Client: The target is a bacterial glutamyl-tRNA amidotransferase, possibly just one domain: MSLNEKLSEDLKASMKAKDETKTAVIRQIKTAVMNAEIKLKKEMTDDDIVSVIFSLSKAHNESIESFTKGNRPELAEKEKQELEIIMGYLPKQLTDDELREIVKETITAVNAQSAKEMGKVMGAVMPKVKGRADGTKIGVIVKEFLK

The starting design is a 72-residue minibinder: DKVEDLFMEAIKALESLNPEKALEPMAEIAVEMDMDPEEMDELLNMMKNFGPLPPDFRERFFRLVEERRARQ

The two are predicted to dock like this:
Amino acid sequence: MSLNEKLSEDLKASMKAKDETKTAVIRQIKTAVMNAEIKLKKEMTDDDIVSVIFSLSKAHNESIESFTKGNRPELAEKEKQELEIIMGYLPKQLTDDELREIVKETITAVNAQSAKEMGKVMGAVMPKVKGRADGTKIGVIVKEFLK
Amino acid sequence: DKVEDLFMEAIKALESLNPEKALEPMAEIAVEMDMDPEEMDELLNMMKNFGPLPPDFRERFFRLVEERRARQ
Repeated sequence: MSLNEKLSEDLKASMKAKDETKTAVIRQIKTAVMNAEIKLKKEMTDDDIVSVIFSLSKAHNESIESFTKGNRPELAEKEKQELEIIMGYLPKQLTDDELREIVKETITAVNAQSAKEMGKVMGAVMPKVKGRADGTKIGVIVKEFLK
Repeated sequence: DKVEDLFMEAIKALESLNPEKALEPMAEIAVEMDMDPEEMDELLNMMKNFGPLPPDFRERFFRLVEERRARQ
């Protein structure tokens, strides 16, 4: 079953169950996928949809931080509830420690020594961590190990 | 490190679903590292892991690198 089909089935189920939060989140995901499809002029694969969902999770995390800093805990809590639903469509996320171990092992495996080999390291790391960690965080960790 | 910063810029653009903003930093990486076409294709394939690319992205990337090299 494709991720598009799963999202459509879950939308119907959440509407039937009158789960307003989940219904809204799934509609947000489907809208973001449609917008990306138009913008990128391509049919979205499951991997592409995971990228869209991951981008939404990052936006929700940023909102949680902003509302928390702005002393709006009720809004931060709403964002957390939506984020939990969003994360249910992603693979299990890596902790910082797990990510660092994967990067360290990969650098050793490809015998990378310097920043000039960042592309080589990233190319070997990404299949192991795609959809499970923030790509910017991955890049930062790789830079740290290649110093 | 200029190349590392360019990688981070391109990654951020792709994860934000803005591949158009990744073209300039990727082209600059290719020029800075004096990449041949095979290395450029390797870079392109690696960057696909951070977000979807439109179908014409490869052609535009290669053209931009050629244009930048011609102006040096």

Where does it sit?

Consultant: On a mostly helical surface where lysines surround hydrophobic patches. Nothing here is measured; structures and binding effects are all predictions.

Client: Is the binder's Glu42 to Asp mutant stronger than the starting design?

Consultant: No, it is predicted to be equivalent. Neither residue, in helix 3, steadily touches the target. Although binder Glu15 gains a hydrogen bond to target Thr136, the starting design remains the incumbent.

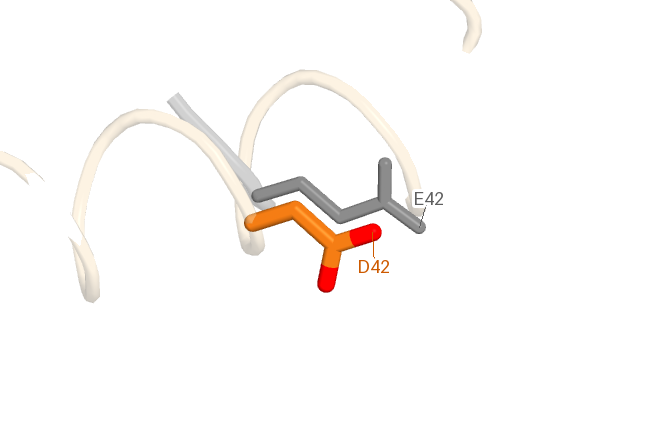
Glu42 to Asp, with the old side chain gray, the new orange, and no target residue (blue elsewhere) near enough to draw. Dashes in these pictures mark polar contacts in a single prediction; some don't hold up in repeat predictions, and the text doesn't count them.

Client: Would Met40 to Val with Phe50 to Met bind better or worse?

Consultant: Better, by prediction, making this the incumbent. In helix 3, position 40 has no lasting contact either way. Met50 keeps target Met126 but loses Met122 and Gly135, while binder Glu39 gains a salt bridge to target Lys116. Neither mutation can be credited alone.

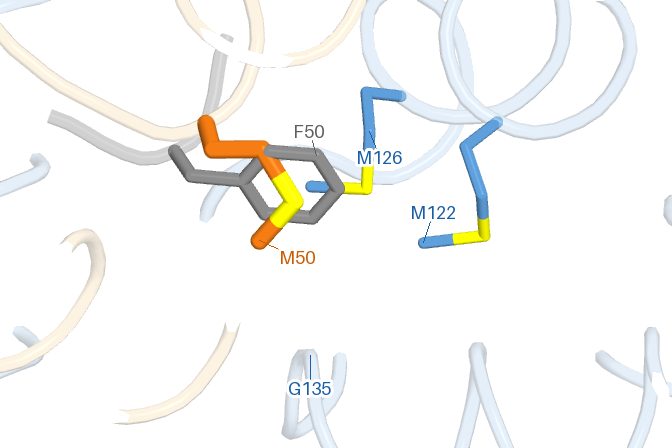
Phe50 to Met, with target Met122, Met126 and Gly135.

Client: Where does Phe57 to Ala stand against the incumbent?

Consultant: Far behind in predicted binding. Neither residue steadily contacts the target, yet binder Leu17 and Pro19 lose packing. The ring may support the binder's fold from helix 4.

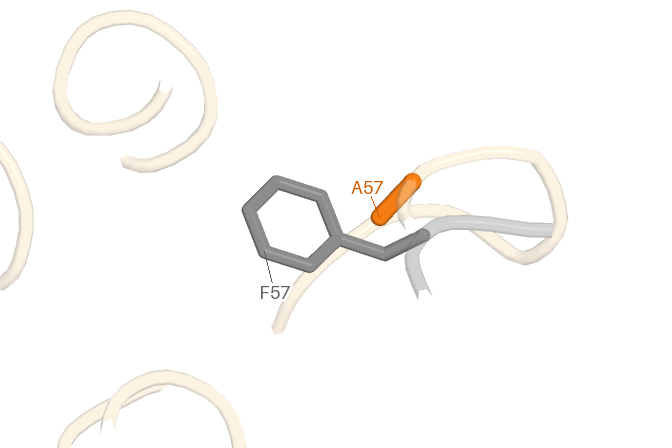
Phe57 to Ala, with no target residue nearby.

Client: Does Ile11 to Tyr make the binder stick better?

Consultant: No, modelled binding is much worse. This helix 1 position trades target Gly135 for Met122. Glycine allows a close approach, which a bulky ring probably spoils.

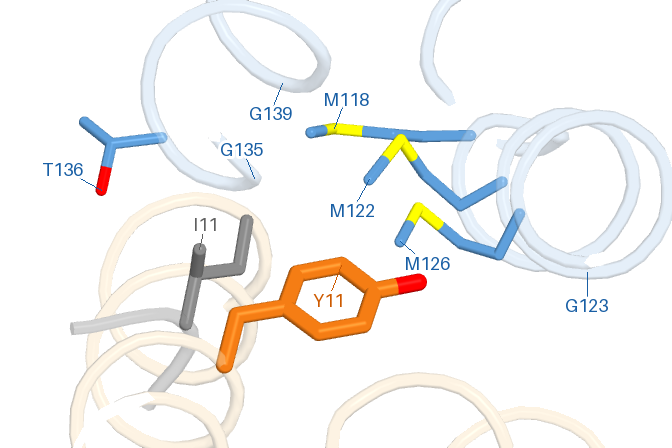
Ile11 to Tyr, with target residues including Met122 and Gly135.

Client: Is the Met8 to Leu mutant a stronger binder?

Consultant: No, it is computed as equivalent, so Met8 stays. Packing from helix 1 shifts from target Thr136 and Gly139 to Val140, apparently an even exchange.

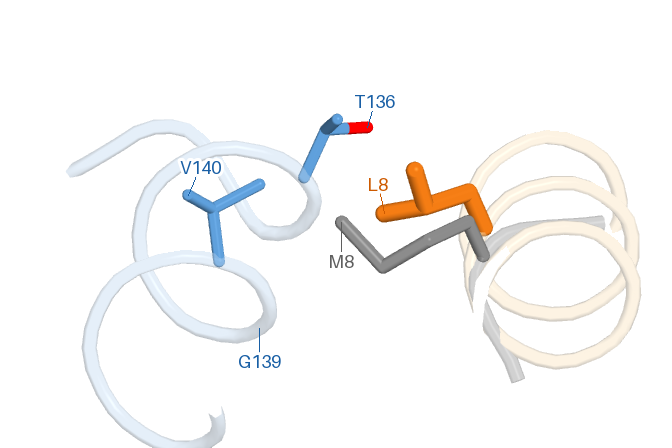
Met8 to Leu, with target Thr136, Gly139 and Val140.

Client: Would Asn18 to Glu with Asn49 to Gly bind better or worse?

Consultant: Neither; the prediction is about the same, and neither is kept. Loop position 18 loses its hydrogen bond to target Lys39, and position 49, in helix 3, loses packing against target Met126 and Pro127. Both asparagines seem replaceable.

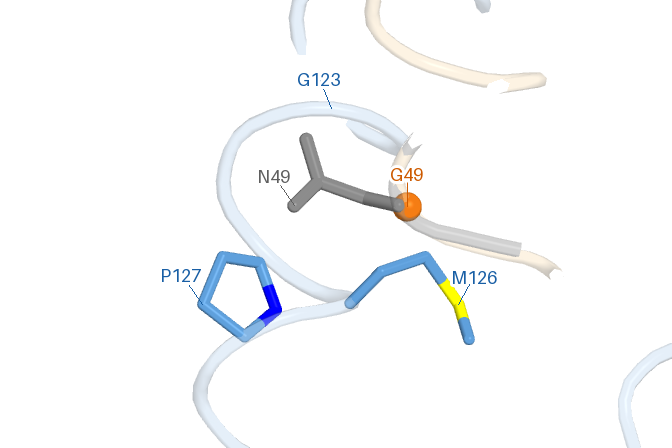
Asn49 to Gly, with target Gly123, Met126 and Pro127.

Client: Where does Met46 to Tyr with Asn49 to Phe stand?

Consultant: Far behind the incumbent, by prediction. In helix 3, Tyr46 keeps target Met122 but loses Gly119. Phe49 retains its neighbours, and its backbone hydrogen-bonds to target Lys130. Crowding is plausible, but either ring could be responsible.

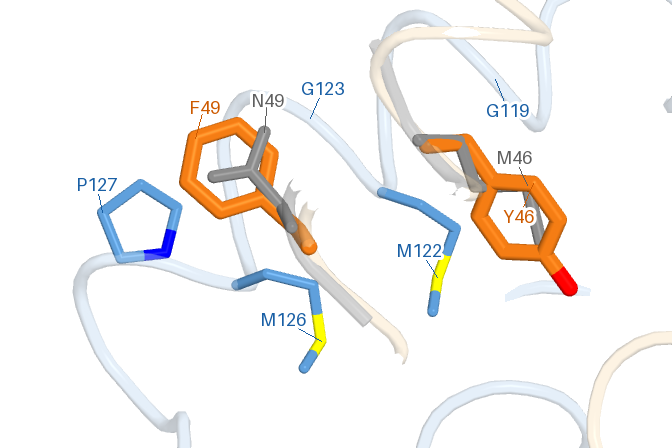
Met46 to Tyr and Asn49 to Phe, with target Gly119, Met122, Met126 and Pro127.

Client: Does Glu4 to Asp with Glu42 to Leu improve binding?

Consultant: No, expected binding stays roughly where it is, and both are dropped. Asp4, in helix 1, preserves the salt bridge to target Lys143, and Leu42 rests against target Lys120 as the incumbent's glutamate does.

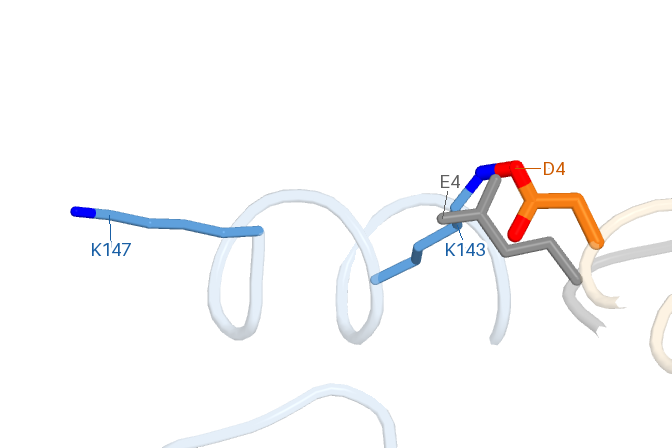
Glu4 to Asp, with target Lys143 and Lys147.

Client: Is the Asn49 to Lys mutant stronger than the incumbent?

Consultant: Yes, it is predicted to be stronger and takes over. Lys49 still lies against target Met126 and Pro127, which its long hydrocarbon stem may suit. Binder Ile11 and Lys12 also pick up target Thr136, and binder Leu17 reaches target Ser51.

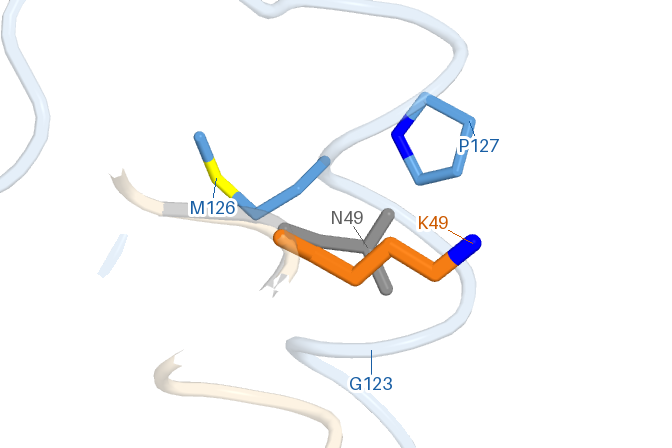
Asn49 to Lys, with target Gly123, Met126 and Pro127.

Client: Would Pro54 to Asn bind better or worse?

Consultant: Much worse, as modelled. This loop proline sits against target Leu40, which asparagine only grazes, and binder Leu17 loses its backbone hydrogen bond to target Lys39. Proline probably supplies both nonpolar surface and rigidity.

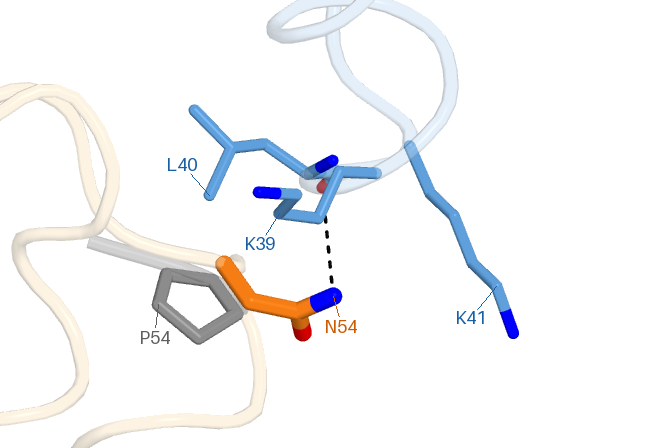
Pro54 to Asn, with target Lys39, Leu40 and Lys41.

Client: Where does Leu53 to Asp stand?

Consultant: Far behind in computed binding. Both loop residues merely brush target Lys42, so contacts don't explain it. Leucine may anchor the loop within the binder.

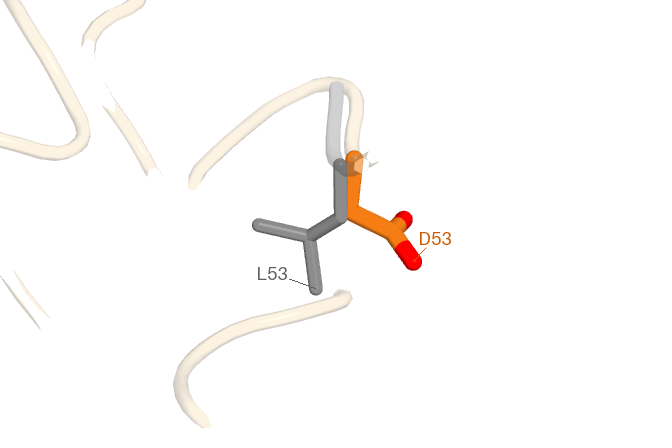
Leu53 to Asp, with no target residue close enough to draw.

Client: Does Pro52 to Gln make it stick better?

Consultant: No, predicted binding falls sharply. In the same loop, Pro52 nestles among target Leu40, Lys42, Met44 and Asp48. Glutamine hydrogen-bonds to Lys42 but loses Leu40 and Met44, seemingly a poor trade for hydrophobic packing.

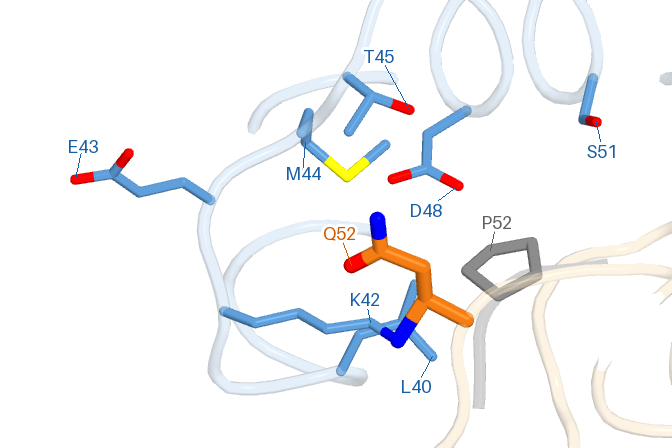
Pro52 to Gln, with target Leu40, Lys42, Met44 and Asp48.

Client: Is the Pro52 to Leu mutant a stronger binder?

Consultant: No, it is modelled as far weaker. Leucine keeps target Leu40 and Asp48 and adds Ser51, but loses Lys42 and Met44. Hydrophobicity apparently cannot replace proline's shape and constrained backbone.

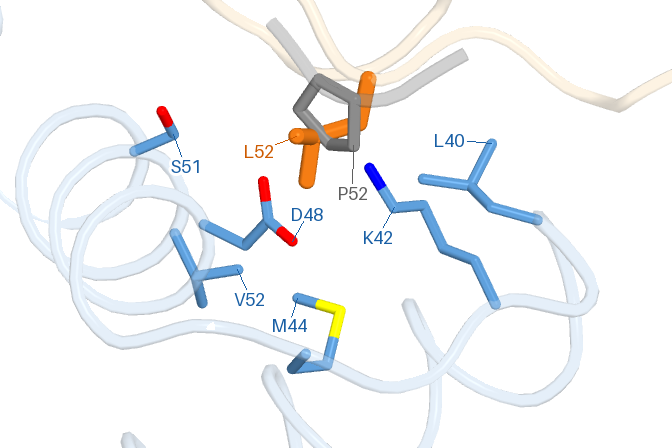
Pro52 to Leu, with target Leu40, Met44, Asp48 and Ser51.

Client: Would Met50 to Thr bind better or worse?

Consultant: Worse, by prediction. In the incumbent, Met50 touches both target Met122 and Met126. Threonine keeps only Met126, probably because it is too short to span the pair.

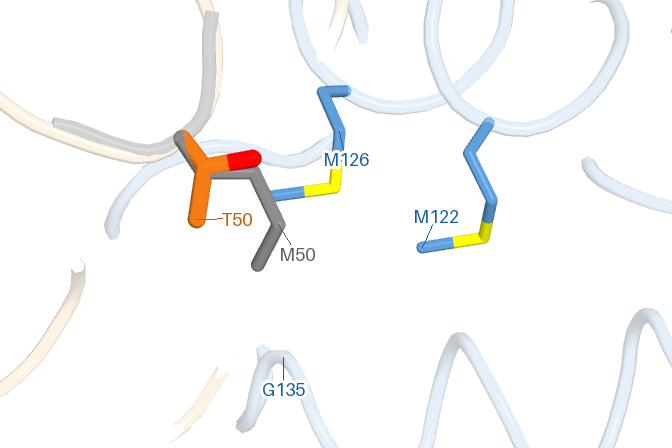
Met50 to Thr, with target Met122, Met126 and Gly135.

Client: Where does Glu42 to Phe stand?

Consultant: Far behind in expected binding. Phenylalanine leaves target Lys120 and scarcely meets Gly119, while binder Met35 and Glu39 lose packing against target Lys116. Leucine is tolerated here in a double mutant, so ring bulk is a likelier cause than lost charge.

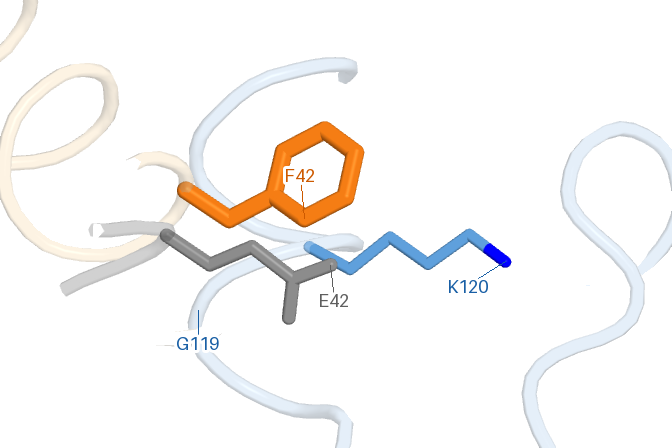
Glu42 to Phe, with target Gly119 and Lys120.

Client: Does Met33 to Ile improve binding?

Consultant: No, it worsens predicted binding. This helix 2 position still meets target Lys116, but binder Met35 loses that contact, and binder Glu4 its salt bridge to target Lys143. The branched side chain may shift the binder's seating.

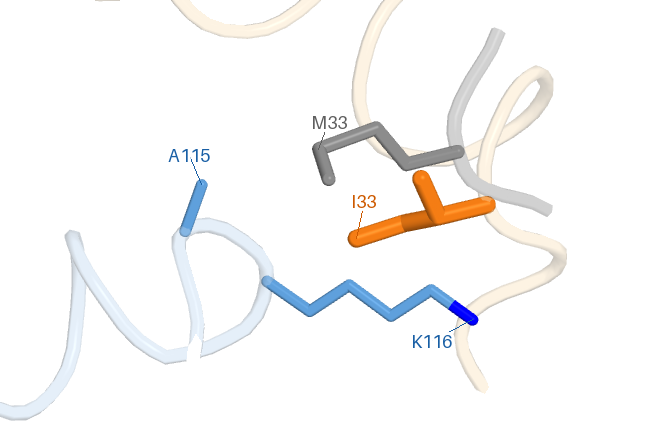
Met33 to Ile, with target Ala115 and Lys116.

Client: Is the Gly51 to Ser mutant stronger?

Consultant: No, it is computed as equivalent, so glycine stays. This loop position goes from skimming target Ser51 and Lys130 to no lasting contact, so little seems at stake.

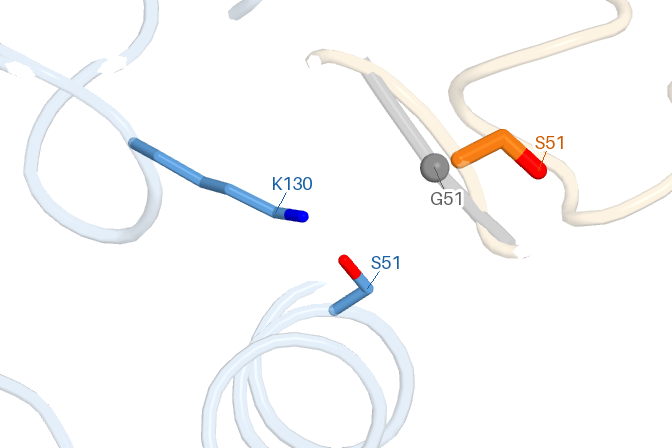
Gly51 to Ser, with target Ser51 and Lys130.

Client: Would Pro52 to Ser bind better or worse?

Consultant: Far worse, as modelled. Serine keeps target Leu40 and hydrogen-bonds to Lys42 and Asp48, but like glutamine and leucine it loses Met44. Polar bonds again seem no substitute for proline's fit.

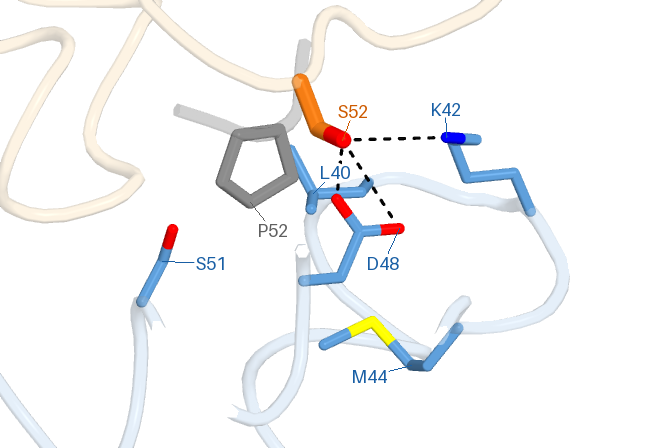
Pro52 to Ser, with target Leu40, Lys42, Met44 and Asp48.

Client: Where does Glu42 to Asp stand against the present incumbent?

Consultant: Ahead in predicted binding, so it is kept. Asp42 retains target Lys120 and adds Gly119, and binder Asp34 gains a backbone hydrogen bond to target Lys116. The shorter acid may fit more closely. The same mutation is neutral in the starting design, perhaps because position 42 has no stable contact there.

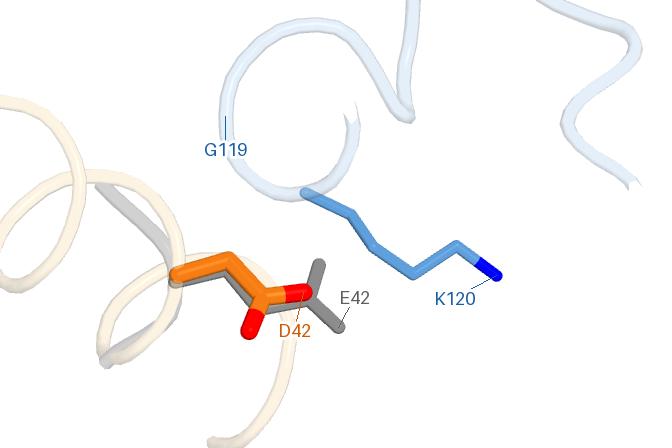
Glu42 to Asp, with target Gly119 and Lys120.

Client: Which design is best overall?

Consultant: The one carrying Met40 to Val, Glu42 to Asp, Asn49 to Lys and Phe50 to Met. It is predicted to bind far better than the start, with a confidently modelled interface: DKVEDLFMEAIKALESLNPEKALEPMAEIAVEMDMDPEEVDDLLNMMKKMGPLPPDFRERFFRLVEERRARQ

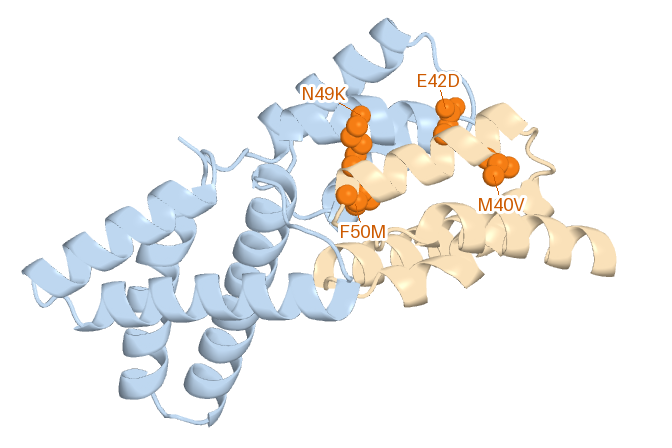
The final complex, with the target pale blue, the binder pale orange and changed side chains as orange spheres.

Client: What does this target want from a binder?

Consultant: The predictions favor binder prolines at 52 and 54 against target Leu40, and flexible chains over target Met122 and Met126, supplied by binder Met46, Lys49 and Met50. They favor compact residues facing the target's glycines: binder Ile11 at Gly135 and binder Asp42 at Gly119. Binder Met33 is preferred over isoleucine beside target Lys116. Binder Glu15 and Glu39 pair with target Lys58 and Lys116, though no mutant tests those acids.

They disfavor replacing either proline, shortening binder Met50 to threonine, and putting aromatic rings at binder positions 11, 42, or 46 and 49 together. They also favor keeping the binder's hydrophobic Leu53 and Phe57, which appear to matter despite making almost no contact with the target.